# Side-chain swaps in a minibinder against an RNA polymerase I specific initiation factor

The starting design is a helical minibinder of 86 residues, modelled against an RNA polymerase I specific initiation factor from Agaricomycetidae, possibly a single domain of that protein. All structures and effects described here are computed, and none is measured.

Target: MMLRNQDDREHILQELIIQLIQSERHREALDELELYLPTFPYQNNPILHIYAGLISLYLAQPSAPNDAFNAALLRDAQFHFEHAQSVDPDNVVAQGFLNRIPALFNTQQTRQANEPDSEEEDINSMVLDDNPKRKRVRT

Starting design: MDEEELVEFIKRALRAIIKKLSRSGDPEAIRWANILEILFEAMPPDDPAVQEAVEKLAKAPDMDPEEVLAALIELIGIQARRRRRQ

Here is the predicted structure of the unmutated complex.
Amino acid sequence: MMLRNQDDREHILQELIIQLIQSERHREALDELELYLPTFPYQNNPILHIYAGLISLYLAQPSAPNDAFNAALLRDAQFHFEHAQSVDPDNVVAQGFLNRIPALFNTQQTRQANEPDSEEEDINSMVLDDNPKRKRVRT
Amino acid sequence: MDEEELVEFIKRALRAIIKKLSRSGDPEAIRWANILEILFEAMPPDDPAVQEAVEKLAKAPDMDPEEVLAALIELIGIQARRRRRQ
């Protein structure tokens, strides 16, 4: 049975990243990923791109509950998940995060419990948007 | 149990795990609980990887946040390895 060097290197980096995360060395884990991801064979590994996206998203979280996410780190997470999807178009993890990240940019209020901004969506139309269907989704 | 009941059970189990992590008082666990919430809402509940993750987390109800995080990240890696092997 022949040893597969490409798989070994990718698995070794994956394990290193997990160990760094478990040691709370998240910035170091991201730095290692950014060092290797542009190079073969790591650039073709969607798992490593997902790890970079997860760590970027982890670091983007505010320290205070009312503060906004770090926009630069959110963009980094988005780019990493986009790269994972370009390598593995059917990756449900990358797709799922890409679906959720835009809401994190738009408002820190996305994290407020049960935000009902829908009631203001039609201010410019000067319509009386008290339609019964929209009321059923209000708190 | 039909699929709809299984999906709702998995959703309740995941929310309970996220709540436990969020109530731990550990800032690291809270940050990963937020990631966990996003991840599991992004994956369909009938996905084998989601079901496996819920099963692992359910059999360690007092698992500390580091163990939960490691198990989750490992499952993400297992899912991607299966696709590359096949």

The binder rests on the target through its second and fourth helices. Helix 2 lays Trp32, Ile35, Ile38 and Leu39 across a surface that includes target Ile21, Leu57, Tyr58, Val93 and Phe97. Helix 4 sets Leu69, Ile73, Ile76 and Ala80 against target Ile18, Ile21, Ile47, Ile50, Tyr51 and Leu54. Polar contacts border these hydrophobic patches.

Each trial changes the binder and is compared with the template, the best design up to that point.

## Trial 1: Ile35Gln

Ile35Gln, in helix 2, is predicted to diminish binding sharply. The isoleucine packs against target Leu57, Tyr58 and Phe97, whereas the variant cannot be placed on the target reliably. A polar amide is probably a poor fit among these nonpolar neighbours, and the starting design remains the template.

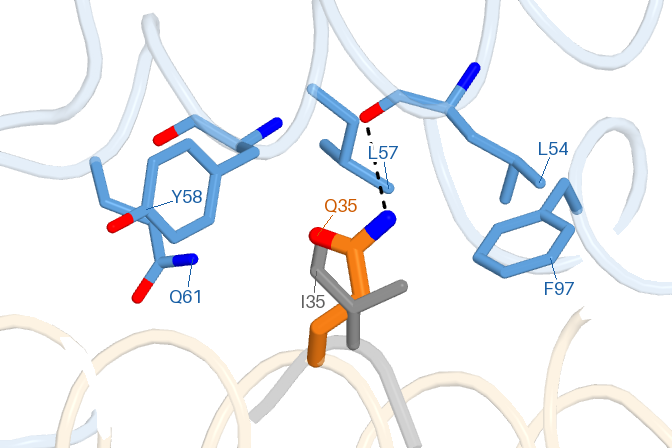
Ile35Gln beside target Leu57, Tyr58 and Phe97, with the old side chain in gray, the new one in orange and target residues in blue. Dashes in these pictures mark polar contacts in a single prediction; the discussion ignores those that don't recur across predictions.

## Trial 2: Leu39Val and Ala80Leu

With Leu39Val and Ala80Leu, the design is predicted to bind far more weakly. In the template, Leu39 of helix 2 meets target Val93 and Phe97, and Ala80 of helix 4 meets target Ile47. No dependable binding arrangement emerges for the variant. Valine may fall short, leucine may crowd its site, or both. Neither is kept.

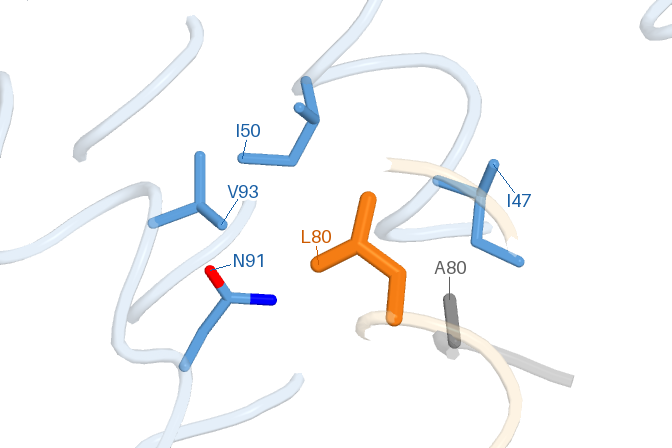
Ala80Leu near target Ile47, Ile50 and Val93.

## Trial 3: Ile35Val and Ile73Ala

Ile35Val with Ile73Ala is predicted to be damaging. The swaps trim hydrophobic side chains on both contact helices, one facing target Leu57, Tyr58 and Phe97, the other target Ile18 and Tyr51. The variant's position is uncertain, so lost packing is only a plausible explanation. Both isoleucines stay.

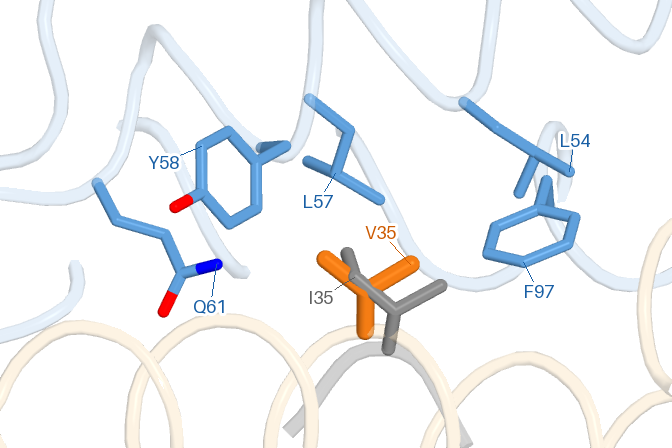
Ile35Val among target Leu57, Tyr58 and Phe97.

## Trial 4: Asn34Ser and Arg81Asn

Asn34Ser and Arg81Asn together are predicted to diminish binding. Asn34 hydrogen-bonds to target Gln61 and touches target Arg111, while Arg81 has no lasting contact. The shorter serine might miss Gln61, but the modelled complex is too uncertain to show this or to clear the other swap. The template is unchanged.

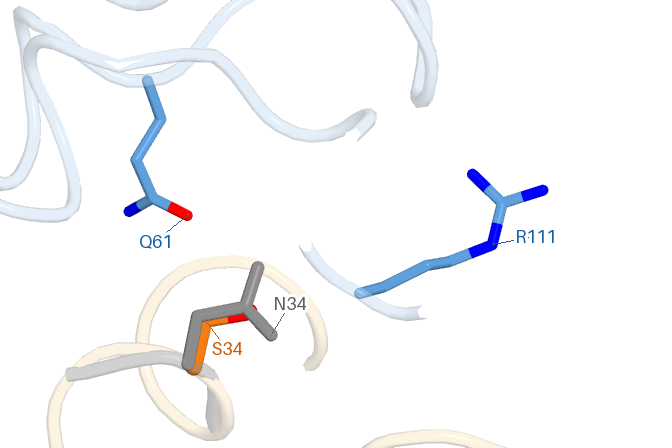
Asn34Ser with target Gln61 and Arg111.

## Trial 5: Leu69Val and Ile73Phe

Leu69Val and Ile73Phe, both in helix 4, are predicted to boost binding greatly. Val69 keeps the contact with target Ile21. Phe73 retains target Ile18 and Tyr51, extends to Ile21, Leu54 and Ile55, and makes a backbone hydrogen bond to Tyr51.

The binder also shifts, bringing its Trp32 against target His26 and its Glu66 beside the similarly charged target Glu24. Fuller occupation of the hydrophobic pocket may explain the gain, although the credit belongs to the pair. This variant becomes the template.

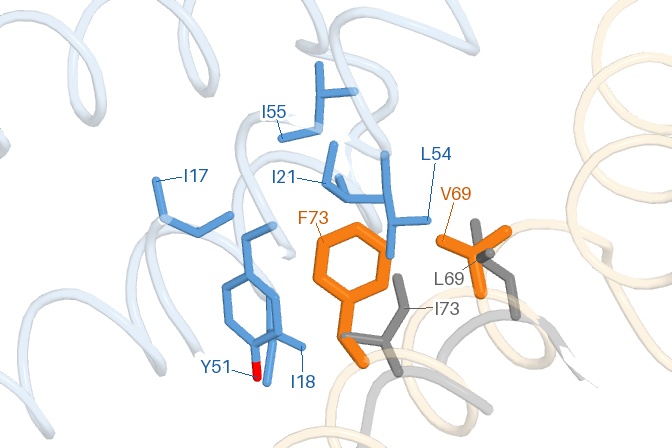
Ile73Phe and Leu69Val against target Ile18, Ile21, Tyr51, Leu54 and Ile55.

## Trial 6: Ile17Val and Ala42Val

Ile17Val and Ala42Val are predicted to be tolerated, with essentially no change. Binder position 17, in helix 1, has no consistent target contact either way. Ala42 only grazes target Val92, Val93 and Gly96, and valine settles against Gly96. The closer contact brings no evident benefit, so the pair is not adopted.

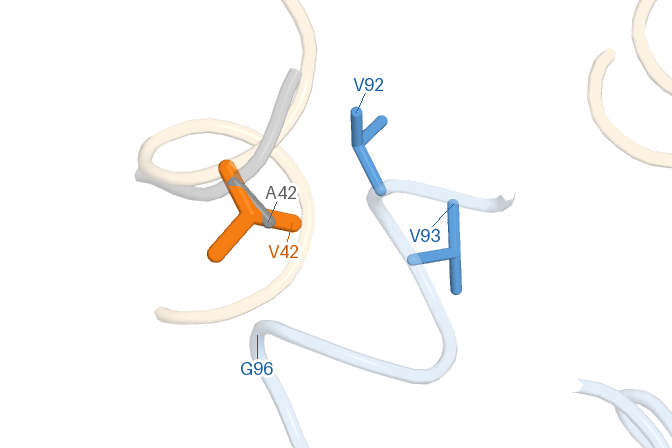
Ala42Val near target Val92, Val93 and Gly96.

## Trial 7: Phe73Leu

Phe73Leu is predicted to leave binding about the same. Leucine keeps target Ile18, Ile21 and Tyr51, along with the backbone hydrogen bond, but gives up Leu54 and Ile55. Binder Val69 also loses target Ile21. The pocket therefore seems not to require an aromatic ring, though the template retains Phe73.

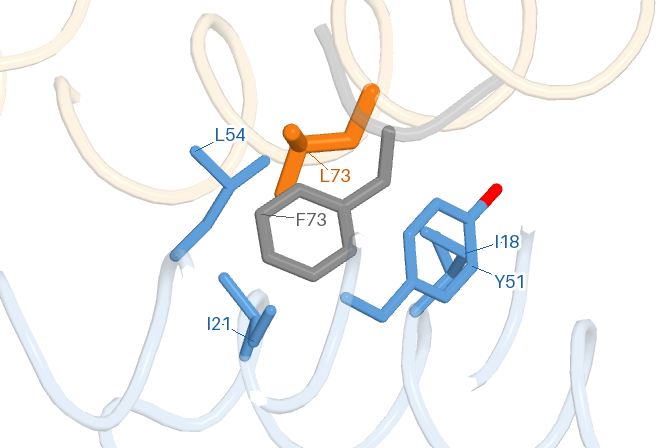
Phe73Leu among target Ile18, Ile21, Tyr51 and Leu54, with the old binder laid onto the new pose.

## Trial 8: Ile35Val and Ile38Glu

The design carrying Ile35Val and Ile38Glu is predicted to bind more weakly. Val35 keeps the isoleucine's partners. Glu38 still touches target Phe97 and replaces packing on target Arg100 with a salt bridge, while binder Glu41 loses its own bridge to that arginine. One ion pair thus replaces another, perhaps at the cost of putting charge beside a nonpolar ring. The smaller valine may also contribute, and both swaps are dropped.

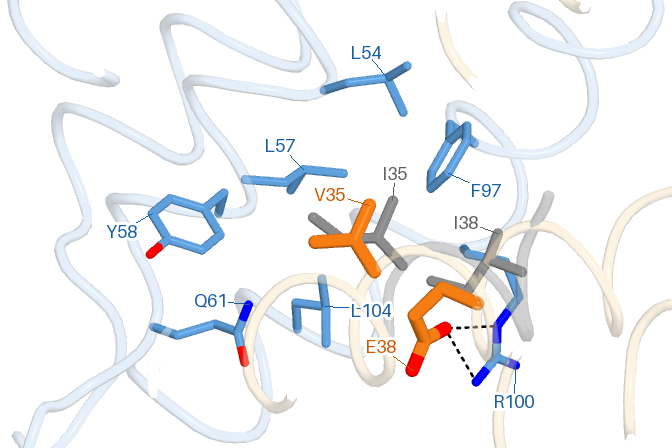
Ile35Val and Ile38Glu with target Leu57, Tyr58, Phe97 and Arg100.

## Trial 9: Arg15Glu and Glu28Val

Arg15Glu with Glu28Val is predicted to be advantageous. Binder position 15 has no regular target contact before or after. Glu28, in helix 2, touches target Tyr58 but lies near the negative charge of target Glu24. Valine removes that opposition and packs on Glu24, His26 and Tyr58, which makes it the likelier, though unproven, source of the gain. Both swaps enter the template.

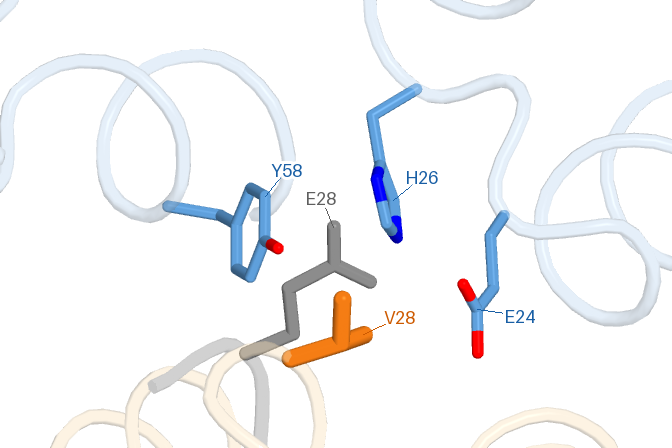
Glu28Val beside target Glu24, His26 and Tyr58.

## Trial 10: Arg31Lys and Gly77Lys

Arg31Lys and Gly77Lys are predicted to boost binding. Lys31 preserves the arginine's packing on target Tyr58 and Gln61 and its backbone hydrogen bond to Gln61, losing a further bond to that residue's main chain.

In helix 4, where Gly77 scarcely reaches the target, lysine lies against target Gln14 and Ile47 and forms a salt bridge with target Glu15. Binder Phe73 also gains target Ile17. A long, positively tipped side chain appears to suit this acidic border, but its effect is not isolated. The pair is carried forward.

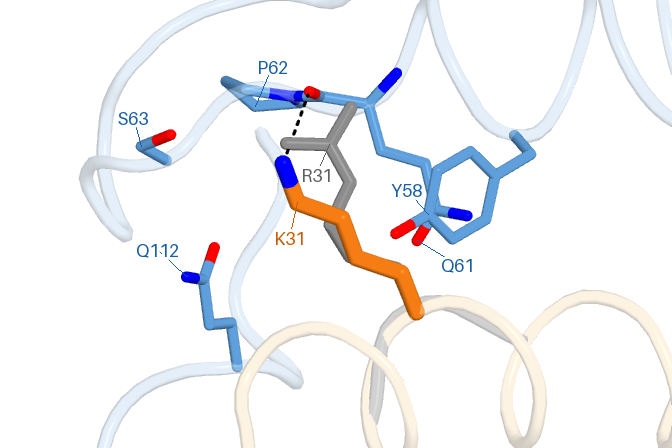
Arg31Lys near target Tyr58, Gln61 and Pro62, with the old binder laid onto the new pose.

## Trial 11: Glu37Ala and Ala42Asn

Glu37Ala and Ala42Asn, in helix 2, are predicted to be neutral for binding. Neither residue at position 37 engages the target steadily. Asn42 rests on target Gly96, as valine does, and binder Met43 picks up target Val92. Position 42 seems to accept modest side chains, polar or not. The template stands.

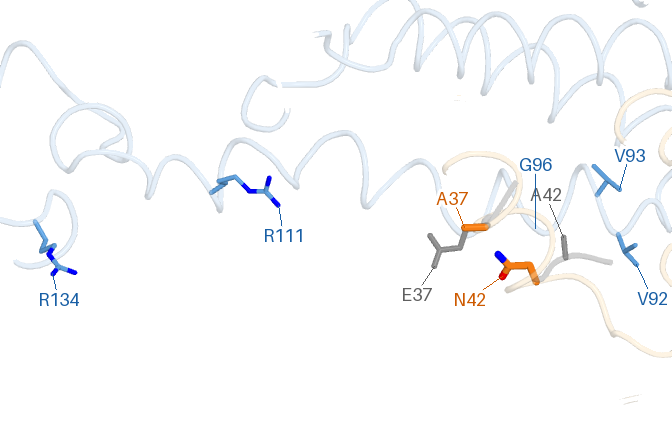
Ala42Asn and Glu37Ala, shown with target Val92, Val93, Gly96 and Arg111.

## Trial 12: Arg12Met and Arg81Ser

Arg12Met with Arg81Ser is predicted to be tolerated, without gain. These positions, in helices 1 and 4, lack persistent target contacts in either form, which fits the flat result. Binder Glu74 loses its contact with target Ile18 at no apparent cost. Neither swap is retained.

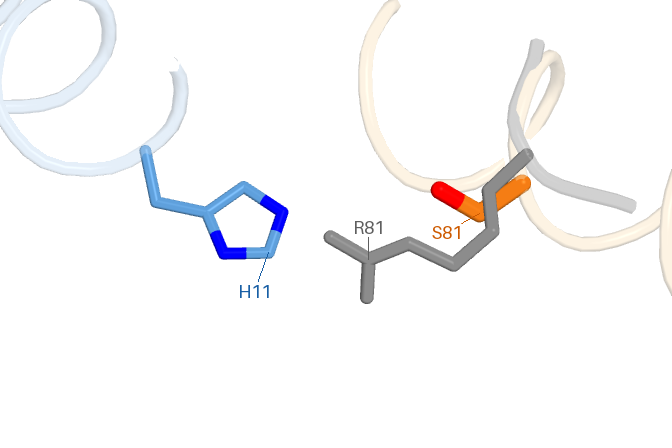
Arg81Ser, shown with target His11.

## Trial 13: Val28Leu and Ile38Gln

Val28Leu and Ile38Gln are predicted to diminish binding severely. Leu28 touches target Glu24 and Tyr58, just as valine does. Gln38 stays on target Phe97 but hydrogen-bonds to Arg100 instead of packing against it, and binder Phe73 loses target Ile17 and Ile55. As with glutamate, a polar group may be a poor exchange for isoleucine, though the larger Leu28 could share responsibility. The pair is discarded.

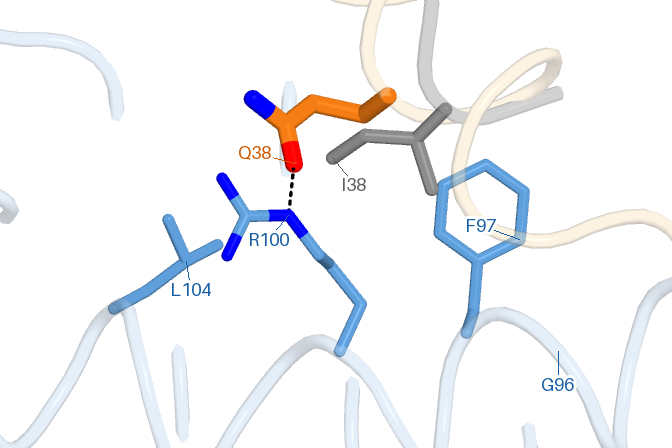
Ile38Gln next to target Phe97 and Arg100.

## Trial 14: Glu41Tyr and Phe73Tyr

With Glu41Tyr and Phe73Tyr, the design is predicted to bind much more weakly. Tyr41 only brushes target Arg100, and the salt bridge disappears. Tyr73 loses target Ile17, Ile55 and the backbone hydrogen bond to Tyr51. Since leucine manages with reduced packing here, the added hydroxyl in a hydrophobic pocket or the missing ion pair is the more likely cause. Glu41 and Phe73 remain.

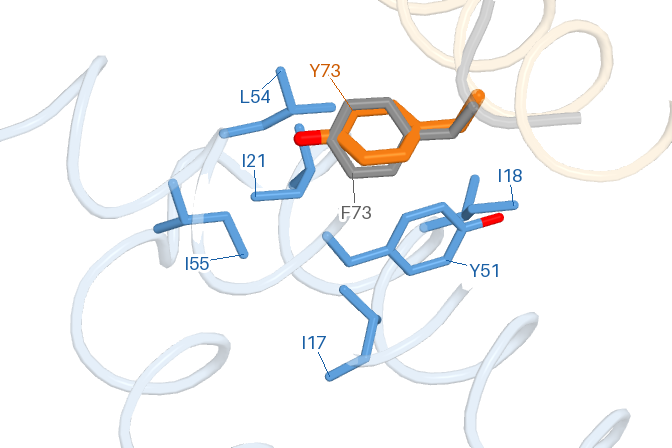
Phe73Tyr among target Ile17, Ile18, Ile21, Tyr51, Leu54 and Ile55.

## Trial 15: Ile38Phe and Pro44Leu

Ile38Phe with Pro44Leu is predicted to be highly damaging. Phe38 keeps target Phe97 but leaves Arg100 for Leu57 and Leu104. Meanwhile, binder Ile35 loses target Phe97 and binder Val28 loses target Tyr58, suggesting that the ring disturbs the seating of helix 2. Position 44 makes no stable target contact, but removing proline could alter its loop. Both swaps are set aside.

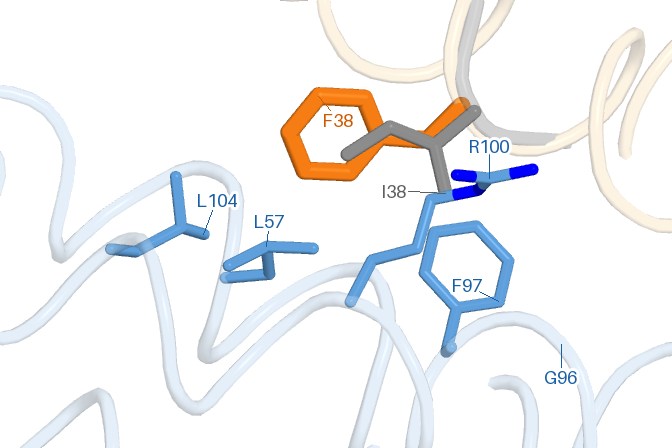
Ile38Phe with target Leu57, Phe97, Arg100 and Leu104.

## Trial 16: Trp32Phe

Trp32Phe is predicted to diminish binding. The tryptophan in helix 2 spans target Ile21, His26, Leu54 and Tyr58 and hydrogen-bonds to His26. Phenylalanine retains only the packing on His26 and Tyr58. Its smaller ring has less reach and lacks the indole NH, which probably accounts for the loss. Trp32 stays.

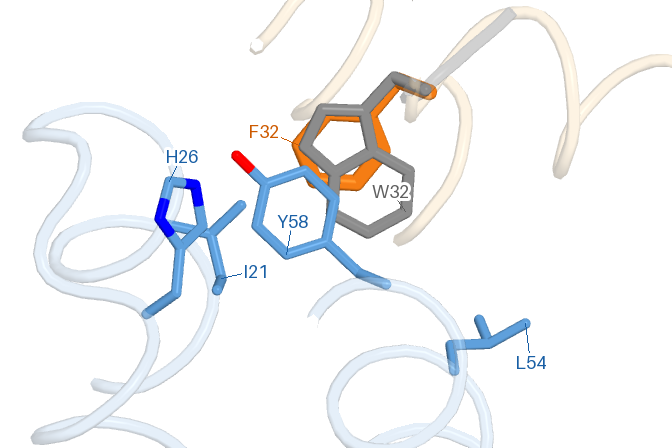
Trp32Phe amid target Ile21, His26, Leu54 and Tyr58.

## Trial 17: Glu66Ala

The Glu66Ala variant is predicted to bind more tightly. In helix 4, both glutamate and alanine touch target Gln22 and Glu24, but alanine places no negative charge beside Glu24. Relief of repulsion is the natural inference, and the gain comes despite binder Trp32 losing target Ile21. Ala66 joins the template.

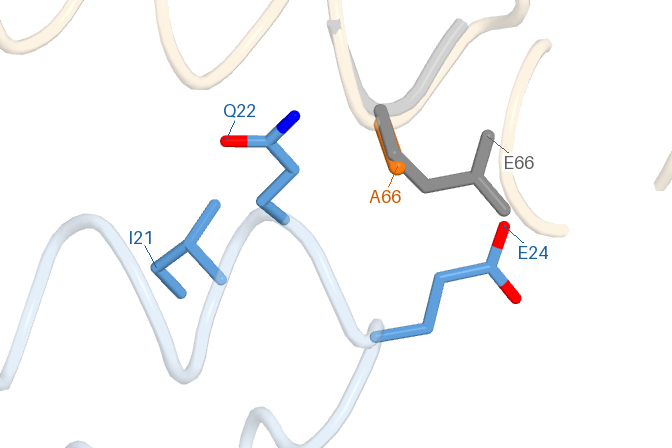
Glu66Ala near target Gln22 and Glu24.

## Trial 18: Ser22Arg and Ile76Ala

Ser22Arg and Ile76Ala are predicted to be damaging. Binder position 22, in helix 1, holds no steady target contact with either residue. Ile76 packs on target Ile50 and Tyr51, whereas alanine makes only glancing contact with Ile50, Leu54 and Val93. An underfilled hydrophobic site under helix 4 is the likeliest explanation, and the pair is not kept.

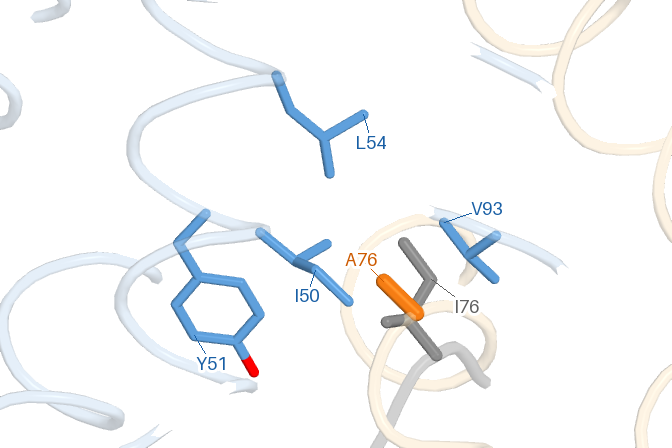
Ile76Ala near target Ile50, Tyr51, Leu54 and Val93, with the old binder laid onto the new pose.

## Trial 19: Lys31Met and Ala66Leu

Lys31Met with Ala66Leu is predicted to diminish binding substantially. Lys31 lies along target Tyr58 and Gln61, and Ala66 sits against target Gln22 and Glu24. Both swaps make partly polar borders more hydrophobic, and leucine adds bulk, but the variant has no trustworthy placement from which to identify the cause. The template keeps Lys31 and Ala66.

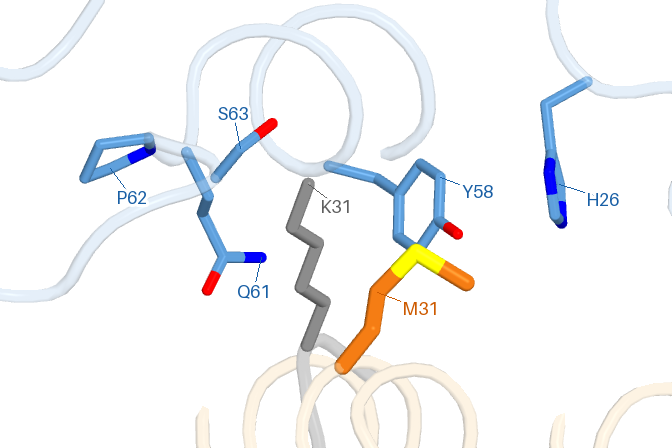
Lys31Met near target Tyr58 and Gln61, with the variant laid onto the earlier design's pose.

## The final design

The best design is the one from trial 17, carrying Arg15Glu, Glu28Val, Arg31Lys, Glu66Ala, Leu69Val, Ile73Phe and Gly77Lys. It is predicted to bind far more tightly than the starting design, and its interface is modelled with confidence.

Final design: MDEEELVEFIKRALEAIIKKLSRSGDPVAIKWANILEILFEAMPPDDPAVQEAVEKLAKAPDMDPAEVVAALFELIKIQARRRRRQ

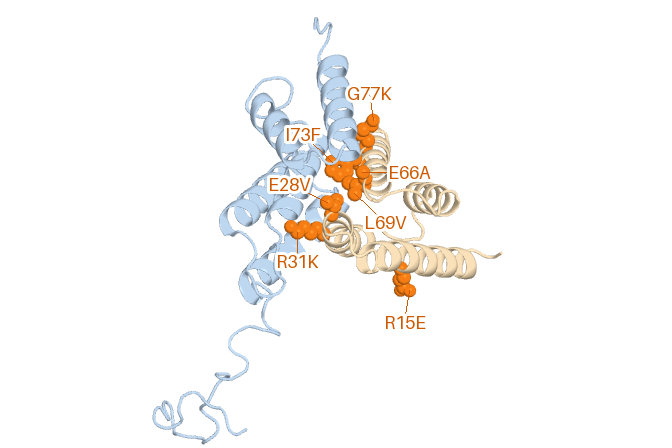
The whole final complex, with the target in pale blue, the binder in pale orange and side chains that differ from the start as orange spheres.

## What this target wants from a binder

The predictions favor well-fitted hydrophobic side chains on both contact helices. On helix 2, these are tryptophan at 32, facing target His26, Leu54 and Tyr58, and aliphatic residues at 35, 38 and 39, around target Phe97. On helix 4, they are phenylalanine or leucine at 73, in the pocket lined by target Ile18, Ile21 and Tyr51, flanked by valine at 69 and isoleucine at 76.

At the borders, the predictions favor small uncharged residues at binder positions 28 and 66, near target Glu24. The best design also pairs its Lys77 with target Glu15 and its Glu41 with target Arg100, and holds target Gln61 through Lys31 and Asn34. Positions 12, 17, 37 and 42 accept the swaps tried.

The clearest features to avoid are glutamine at 35, a smaller ring at 32 and negative charge at 66. Paired swaps also caution, less conclusively, against polar or aromatic residues at 38, tyrosine at 41 or 73, shortening at 35, 39, 73 or 76, and leucine at 28, 66 or 80.